User: A loop tryptophan stands out at the site on my target, a bacterial YdhG-like domain-containing protein.

The target is: MVVINTFSDFLAKIDNVNHRERTEAILDWILKTFPNLKPEIKWNQPMFTDHGTYIIGFSTAKKHLAVAPEEVTIAKFSDQIKNSGYSHTKGLFRIGWEQEVDYKLLEEIIKFNIEDKLDTTTFWR

The starting 63-residue minibinder is: MNFTFEEFLKMMKEIGYEIKNLEAAEEIFEAVMKERREESYNGEVQPIAAYAVAKEYVEEREQ

Backbone model:
């Protein structure tokens, strides 16, 4: 039922309580907001897929949560990512543990990926 | 369990990118993996970020 069961081992490895609670809140929010996405662990990382294709995944680091929605989506949302205060590479953006989570941005990104990848048959785009 | 160069190659092939110099790409991949270990909570590399960075560097090297 709750996303915790799927991701519990990953979350348990996050030593800082605030980082762990932040990460759990984001993963749980995604599952509740997009209930058709499949929560998965691959390569010891949490991610969400739809019909076998990658939608979005997360990595933790000492100073930030890295969010990886694929390069197409970073490019499309690059201005909005910057406006939220987040740095990014071509393939990921970083939510510093001290920064506010922009859930509106996350919602738009995930919604775009679901729609843009409706006909995608490979895991990566 | 570990994110390997073979898995990286598979991911690059899935997006339609043909790596021109495998030896150079492997050197880039291993350097990225080392860097990501040093940034990690406990030395465990999380492959989604490693893939994103390694892909960017390989693509830029081969431009």
């Amino acid at each position: 039922m709750v996303v915790i069961n799927t991701f519990s081992d990953f979350l348990a490895k996050i030593d800082n309580v605030n980082h762990r609670e932040r990460t759990e809140a984001i993963l749980d929010w995604i599952l509740k907001t997009f209930p058709n996405l499949k929560p998965e662990i691959k390569w010891n990382q949490p991610m969400f897929t739809d019909h076998g294709t990658y939608i979005i995944g997360f990595s933790t680091a000492k100073k930030h949560l890295a969010v990886a929605p694929e390069e197409v989506t970073i490019a499309k949302f690059s201005d909005q990512i910057k406006n939220s205060g987040y740095s990014h590479t071509k393939g990921l953006f970083r939510i510093g543990w001290e920064q506010e989570v922009d859930y509106k941005l996350l919602e738009e990104i995930i919604k775009f990926n679901i729609e843009d990848k409706l006909d995608t048959t490979t895991f990566w785009r | 369990m570990n994110f390997t160069f073979e898995e990286f190659l598979k991911m690059m092939k899935e997006i339609g990118y043909e790596i021109k110099n495998l030896e150079a790409a492997e050197e880039i991949f291993e350097a990225v993996m080392k860097e990501r270990r040093e940034e990690s909570y406990n030395g465990e590399v999380q492959p989604i970020a490693a893939y994103a960075v390694a892909k960017e560097y390989v693509e830029e090297r081969e431009q």

How are its mutants judged?

Model: Each is compared with the baseline, the best design so far. All structures and effects on binding come from computation, with nothing measured experimentally.

User: What happens on changing the binder's isoleucine 15 to methionine, isoleucine 48 to valine and glutamate 60 to lysine?

Model: This mutant is predicted to be damaging. Position 15 lies in helix 1 and the others in helix 3, but neither design docks reliably, so contacts offer no explanation.

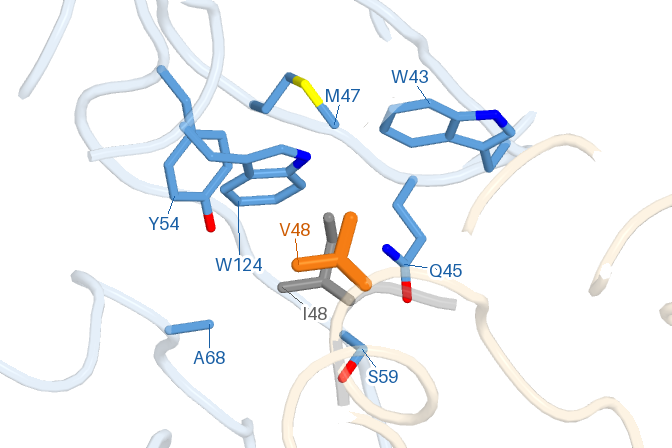
Isoleucine 48 to valine near target Trp43, Gln45 and Met47, with the old side chain gray, the new orange and target residues blue. Only one of the repeated predictions is pictured each time, with dashes for its possible hydrogen bonds; the text goes by what most predictions agree on, which may be fewer bonds.

User: And glutamate 38 to glutamine, glutamate 39 to arginine and tyrosine 51 to phenylalanine?

Model: Together they are predicted to be deleterious. Helix 2 loses negative charge and helix 3 a hydroxyl, while the binder's placement stays uncertain.

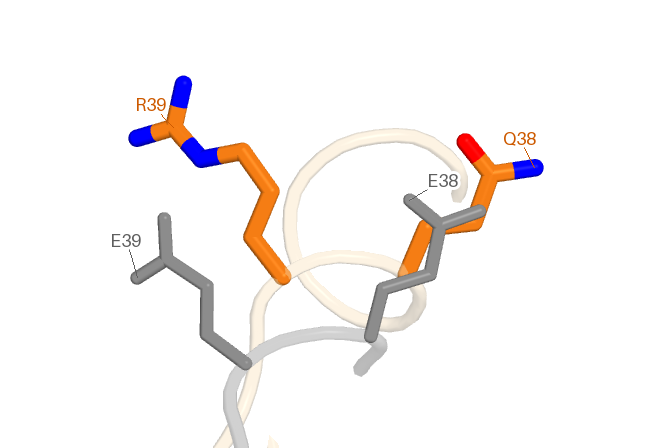
Glutamate 38 to glutamine and glutamate 39 to arginine, with no target residue close enough to draw.

User: What about isoleucine 15 to threonine, tyrosine 41 to leucine and glutamate 59 to asparagine?

Model: These substitutions, in helix 1, a loop and helix 3, are predicted to be damaging, again without dependable contacts to interpret.

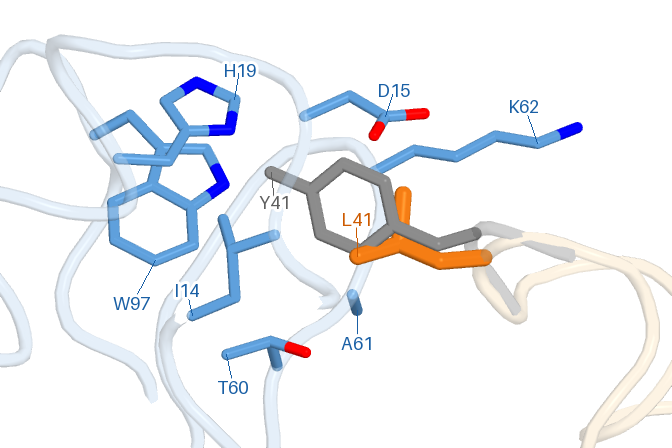
Tyrosine 41 to leucine near target Ile14, His19 and Ala61.

User: Glutamate 14 to glutamine, tyrosine 41 to glutamate and lysine 55 to glutamate?

Model: The predicted effect is deleterious. The binder becomes more negative and still has no settled position.

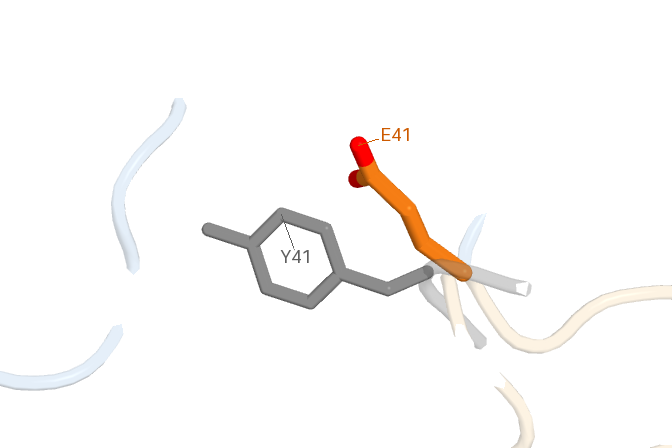
Tyrosine 41 to glutamate, with the old binder overlaid on the new pose and no target residue nearby.

User: Tyrosine 41 to phenylalanine alone?

Model: Removing just this loop hydroxyl is predicted to be damaging. The docking is too uncertain to say why, and the starting design remains the baseline.

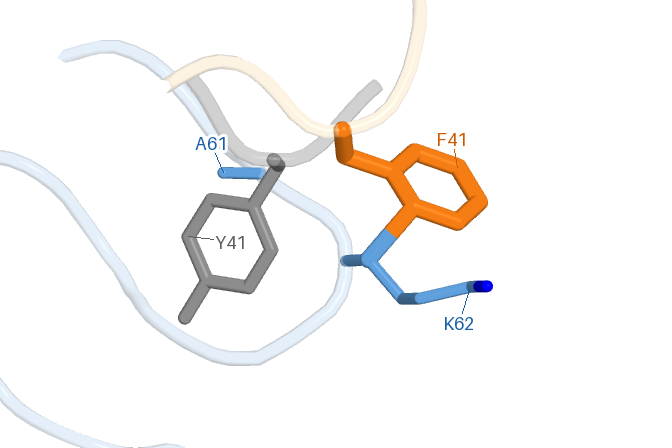
Tyrosine 41 to phenylalanine near target Ala61 and Lys62, with the old binder overlaid on the new pose.

User: How about isoleucine 19 to valine, tyrosine 51 to phenylalanine and lysine 55 to arginine?

Model: This mutant is predicted to be advantageous and becomes the baseline. A credible docking appears, in which binder Arg55 grazes target Arg125, while the binder's loop Val19 and helical Phe51 make no lasting contact. That hardly explains the gain, and no single substitution can take the credit.

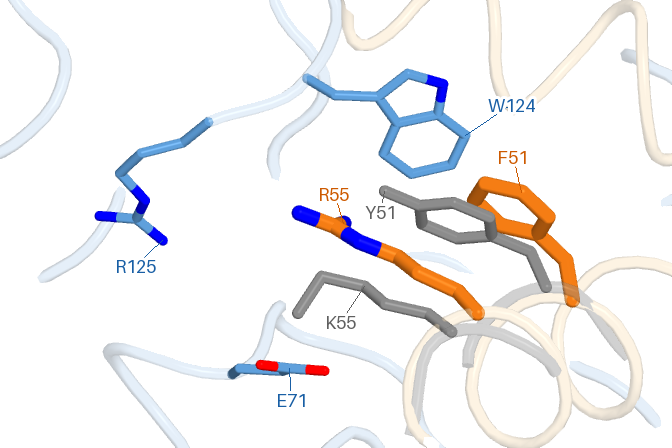
Lysine 55 to arginine and tyrosine 51 to phenylalanine near target Glu71, Trp124 and Arg125.

User: Glutamate 14 to arginine, alanine 52 to serine and glutamate 56 to proline?

Model: The combination is predicted to be severely damaging. In the baseline these residues rest against target Trp124, Gly91 and Lys90, respectively, whereas the mutant cannot be placed reliably. Proline lacks the backbone hydrogen that helices use and may distort helix 3, though its effect is not isolated.

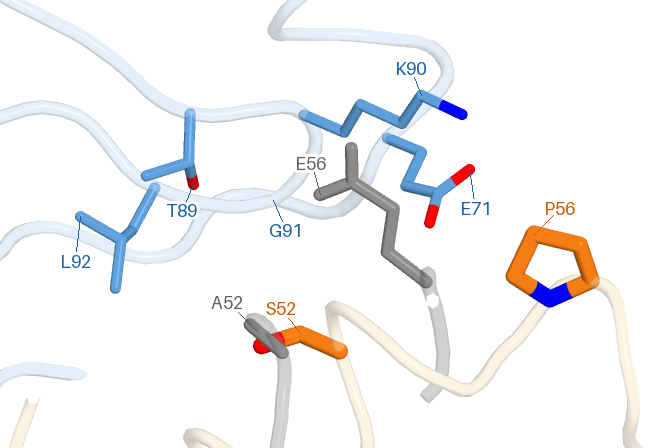
Alanine 52 to serine and glutamate 56 to proline near target Lys90, Gly91 and Leu92.

User: What of methionine 1 to aspartate, tyrosine 41 to asparagine and glutamine 46 to methionine?

Model: These loop substitutions are predicted to be deleterious, and the docking becomes uncertain. Beforehand, binder Met1 brushes target Asn44, binder Tyr41 hydrogen-bonds to target His19, and binder Gln46 to target Thr60, including its backbone. Methionine cannot replace glutamine's amide bonding, which may contribute.

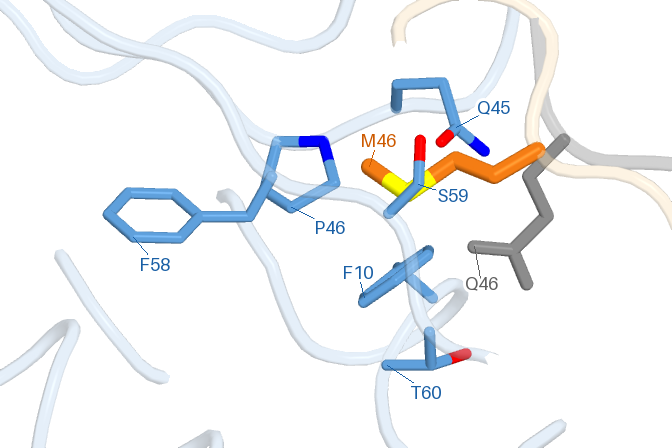
Glutamine 46 to methionine, overlaid on the earlier pose, near target Gln45, Ser59 and Thr60.

User: Tyrosine 41 to isoleucine by itself?

Model: It is predicted to be damaging. The tyrosine lies against target Ile14, His19 and Thr60 through Lys62, while the mutant has no reliable placement. This baseline may depend on the ring's reach and its hydrogen bond.

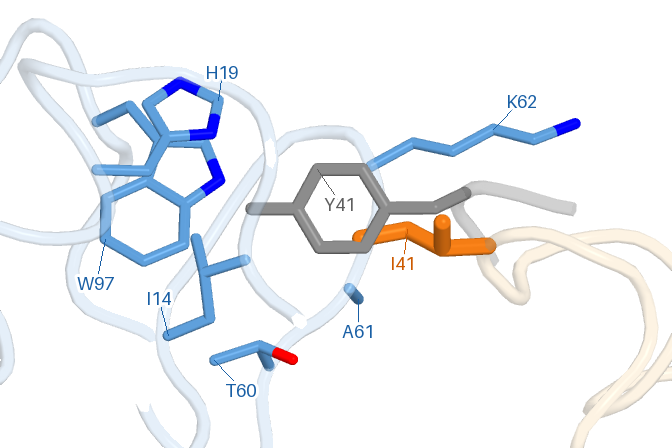
Tyrosine 41 to isoleucine near target Ile14, His19 and Lys62.

User: And phenylalanine 51 to leucine?

Model: A deleterious effect is predicted, and the docking loses definition. Binder Phe51 has no persistent target contact to lose, so the interface leaves this unexplained.

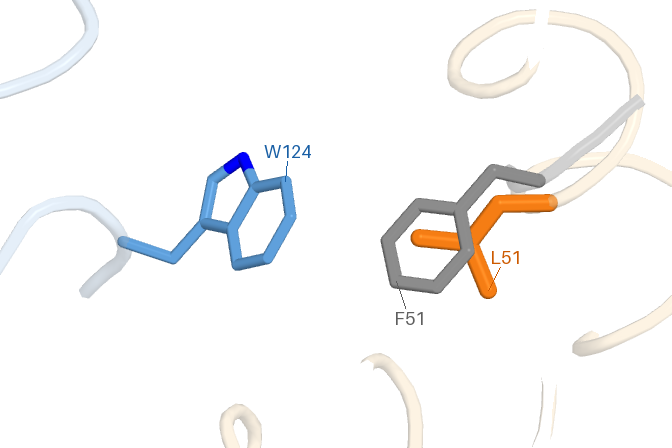
Phenylalanine 51 to leucine beside target Trp124.

User: Arginine 36 to glutamine, tyrosine 41 to isoleucine and valine 53 to isoleucine?

Model: This mutant is predicted to be strongly beneficial, and all three substitutions carry forward. Binder Arg36, in helix 2, sits near target Arg94, so neutral glutamine plausibly relieves repulsion while making no steady contact itself. In helix 3, the larger Ile53 nestles against target Leu92, which valine only grazes. Binder Ile41 retains just target Ala61. Elsewhere, binder Met1 meets target Trp43, and binder Gln46 gains a hydrogen bond to target Gln45. Since Ile41 alone is predicted to be damaging, one or both partners probably outweigh or alter its effect.

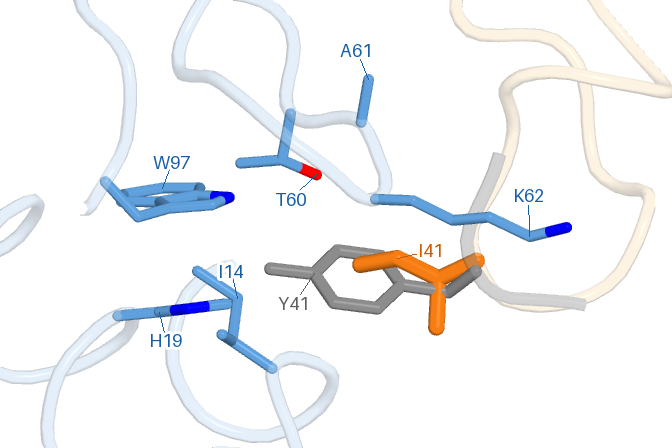
Tyrosine 41 to isoleucine near target His19, Thr60 and Ala61.

User: What about isoleucine 15 to valine, glutamate 38 to aspartate and glutamate 44 to glycine?

Model: Shortening all three is predicted to be highly deleterious. Binder Val15 keeps the contact with target Trp124, but binder position 38 loses its backbone hydrogen bond to target Lys62, and loop position 44 its light touch on target Lys13. Binder Met1 also leaves target Trp43, and binder Gln46 loses a bond to target Thr60, suggesting a wider disturbance.

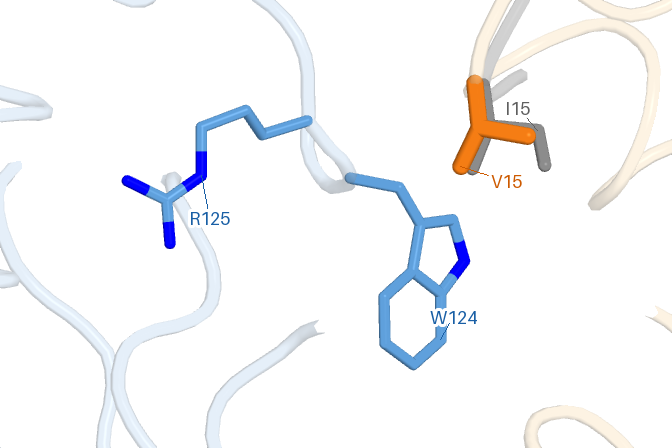
Isoleucine 15 to valine near target Trp124 and Arg125.

User: Glutamate 7 to aspartate, glutamate 14 to threonine and phenylalanine 51 to tyrosine?

Model: They are predicted to be damaging. The helix 1 glutamates hydrogen-bond to target Trp43 and Trp124, respectively, and their shorter replacements do not. Those losses may outweigh binder Tyr51 settling against target Trp124 and new hydrogen bonds to target Gln45 and Arg125.

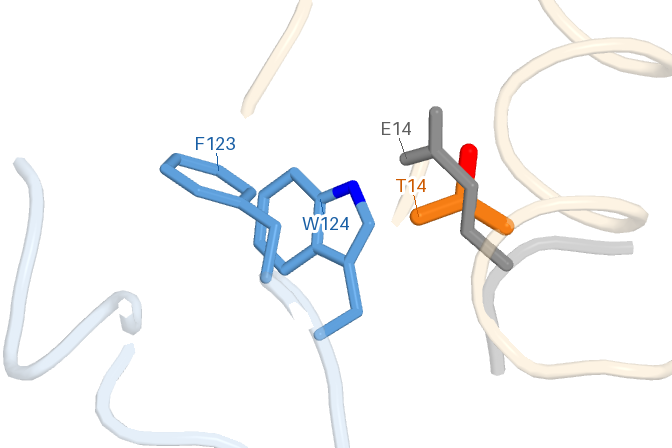
Glutamate 14 to threonine near target Phe123 and Trp124.

User: Glutamate 44 to alanine alone?

Model: This substitution is predicted to be severely damaging. Binder Glu44 only brushes target Lys13, and alanine loses that contact, although binder Ile41 gains packing with target Lys62 and binder Glu60 a salt bridge with target Lys90. Lost charge attraction would fit both this and the glycine mutant, but so faint a contact hardly explains the size.

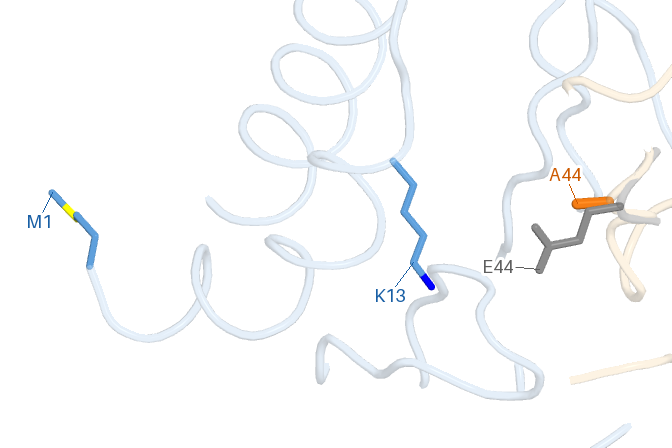
Glutamate 44 to alanine near target Met1 and Lys13.

User: How do methionine 11 to isoleucine, glutamine 46 to tyrosine and phenylalanine 51 to leucine fare?

Model: The mutant is predicted to be deleterious. Binder Tyr46 lies against target Phe10, Gln45 and Ser59 but lacks glutamine's hydrogen bonds. Binder position 11 switches from target Trp43 to Trp124, which binder Leu51 also contacts, and binder Glu7 loses its bond to target Trp43. The new packing seemingly cannot replace those polar contacts.

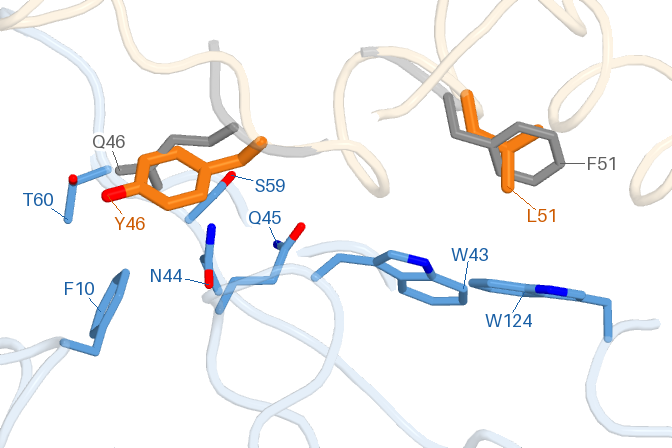
Glutamine 46 to tyrosine and phenylalanine 51 to leucine near target Phe10, Gln45, Thr60 and Trp124.

User: Glutamate 39 to serine, arginine 55 to asparagine and glutamate 60 to proline?

Model: A strongly damaging effect is predicted, with no trustworthy docking. In the baseline, binder Glu39 bonds backbone to backbone with target Lys62, binder Arg55 forms a salt bridge with target Glu71, and binder Glu60 grazes target Lys90. Losing the bridge and putting proline in helix 3 are both plausible causes.

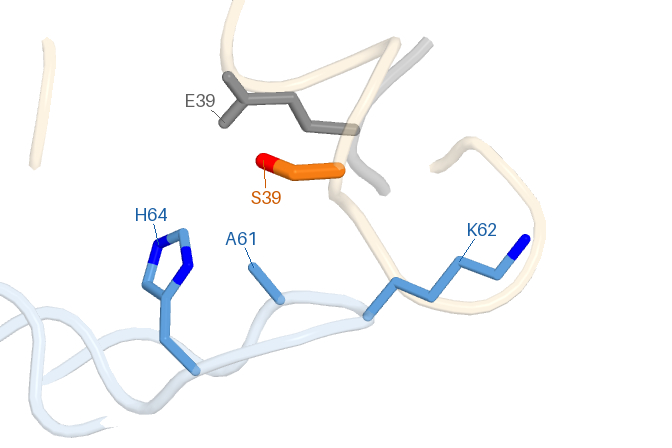
Glutamate 39 to serine near target Ala61, Lys62 and His64.

User: And glutamate 14 to glycine?

Model: It is predicted to be beneficial and joins the baseline. The hydrogen bond to target Trp124 gives way to a glancing contact, while binder Ile48 trades target Gly57 for Trp43. Removing the side chain may let the binder seat better, and that bond appears dispensable.

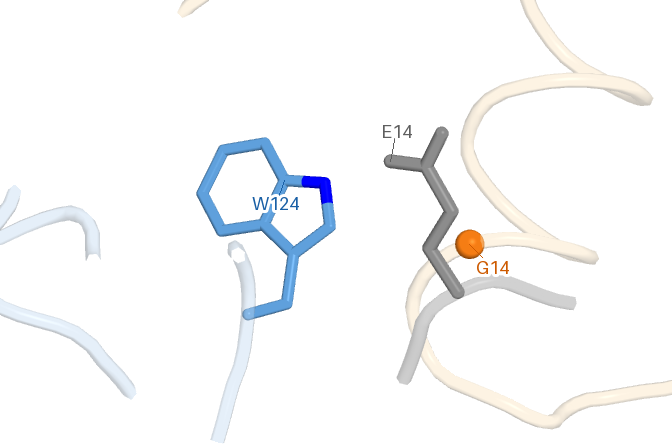
Glutamate 14 to glycine beside target Trp124.

User: Which design comes out best overall?

Model: That latest mutant, whose changes together are predicted to be strongly advantageous over the start. It carries Gly14, Val19, Gln36, Ile41, Phe51, Ile53 and Arg55, and its interface is confidently modelled.

Its sequence is: MNFTFEEFLKMMKGIGYEVKNLEAAEEIFEAVMKEQREESINGEVQPIAAFAIAREYVEEREQ

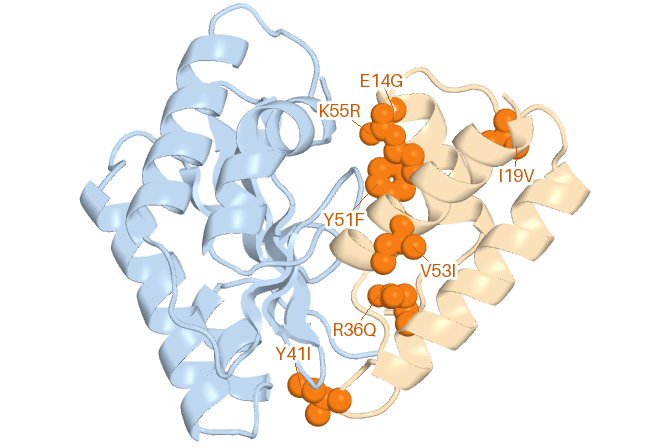
The final complex, with the target pale blue, the binder pale orange and side chains differing from the start as orange spheres.

User: What does this target want from a binder?

Model: The predictions favor nonpolar cover for the target's loop tryptophans: binder Met1, Met11, Pro47 and Ile48 around Trp43, with binder Glu7 supplying a hydrogen bond, and binder Ile15 against Trp124. They favor an amide at binder position 46 for target Gln45 and Thr60, and backbone bonds from binder positions 38 and 39 to target Lys62 and from 49 to target Ser59. Along helix 3, Ala52, Ile53, Arg55 and Glu56 meet target Gly91, Leu92, Glu71 and Lys90, respectively, though none is tested alone.

Single substitutions support glycine at binder position 14, glutamate at 44 and phenylalanine over leucine at 51. More tentatively, the predictions favor avoiding positive charge near target Arg94 and new prolines within helix 3.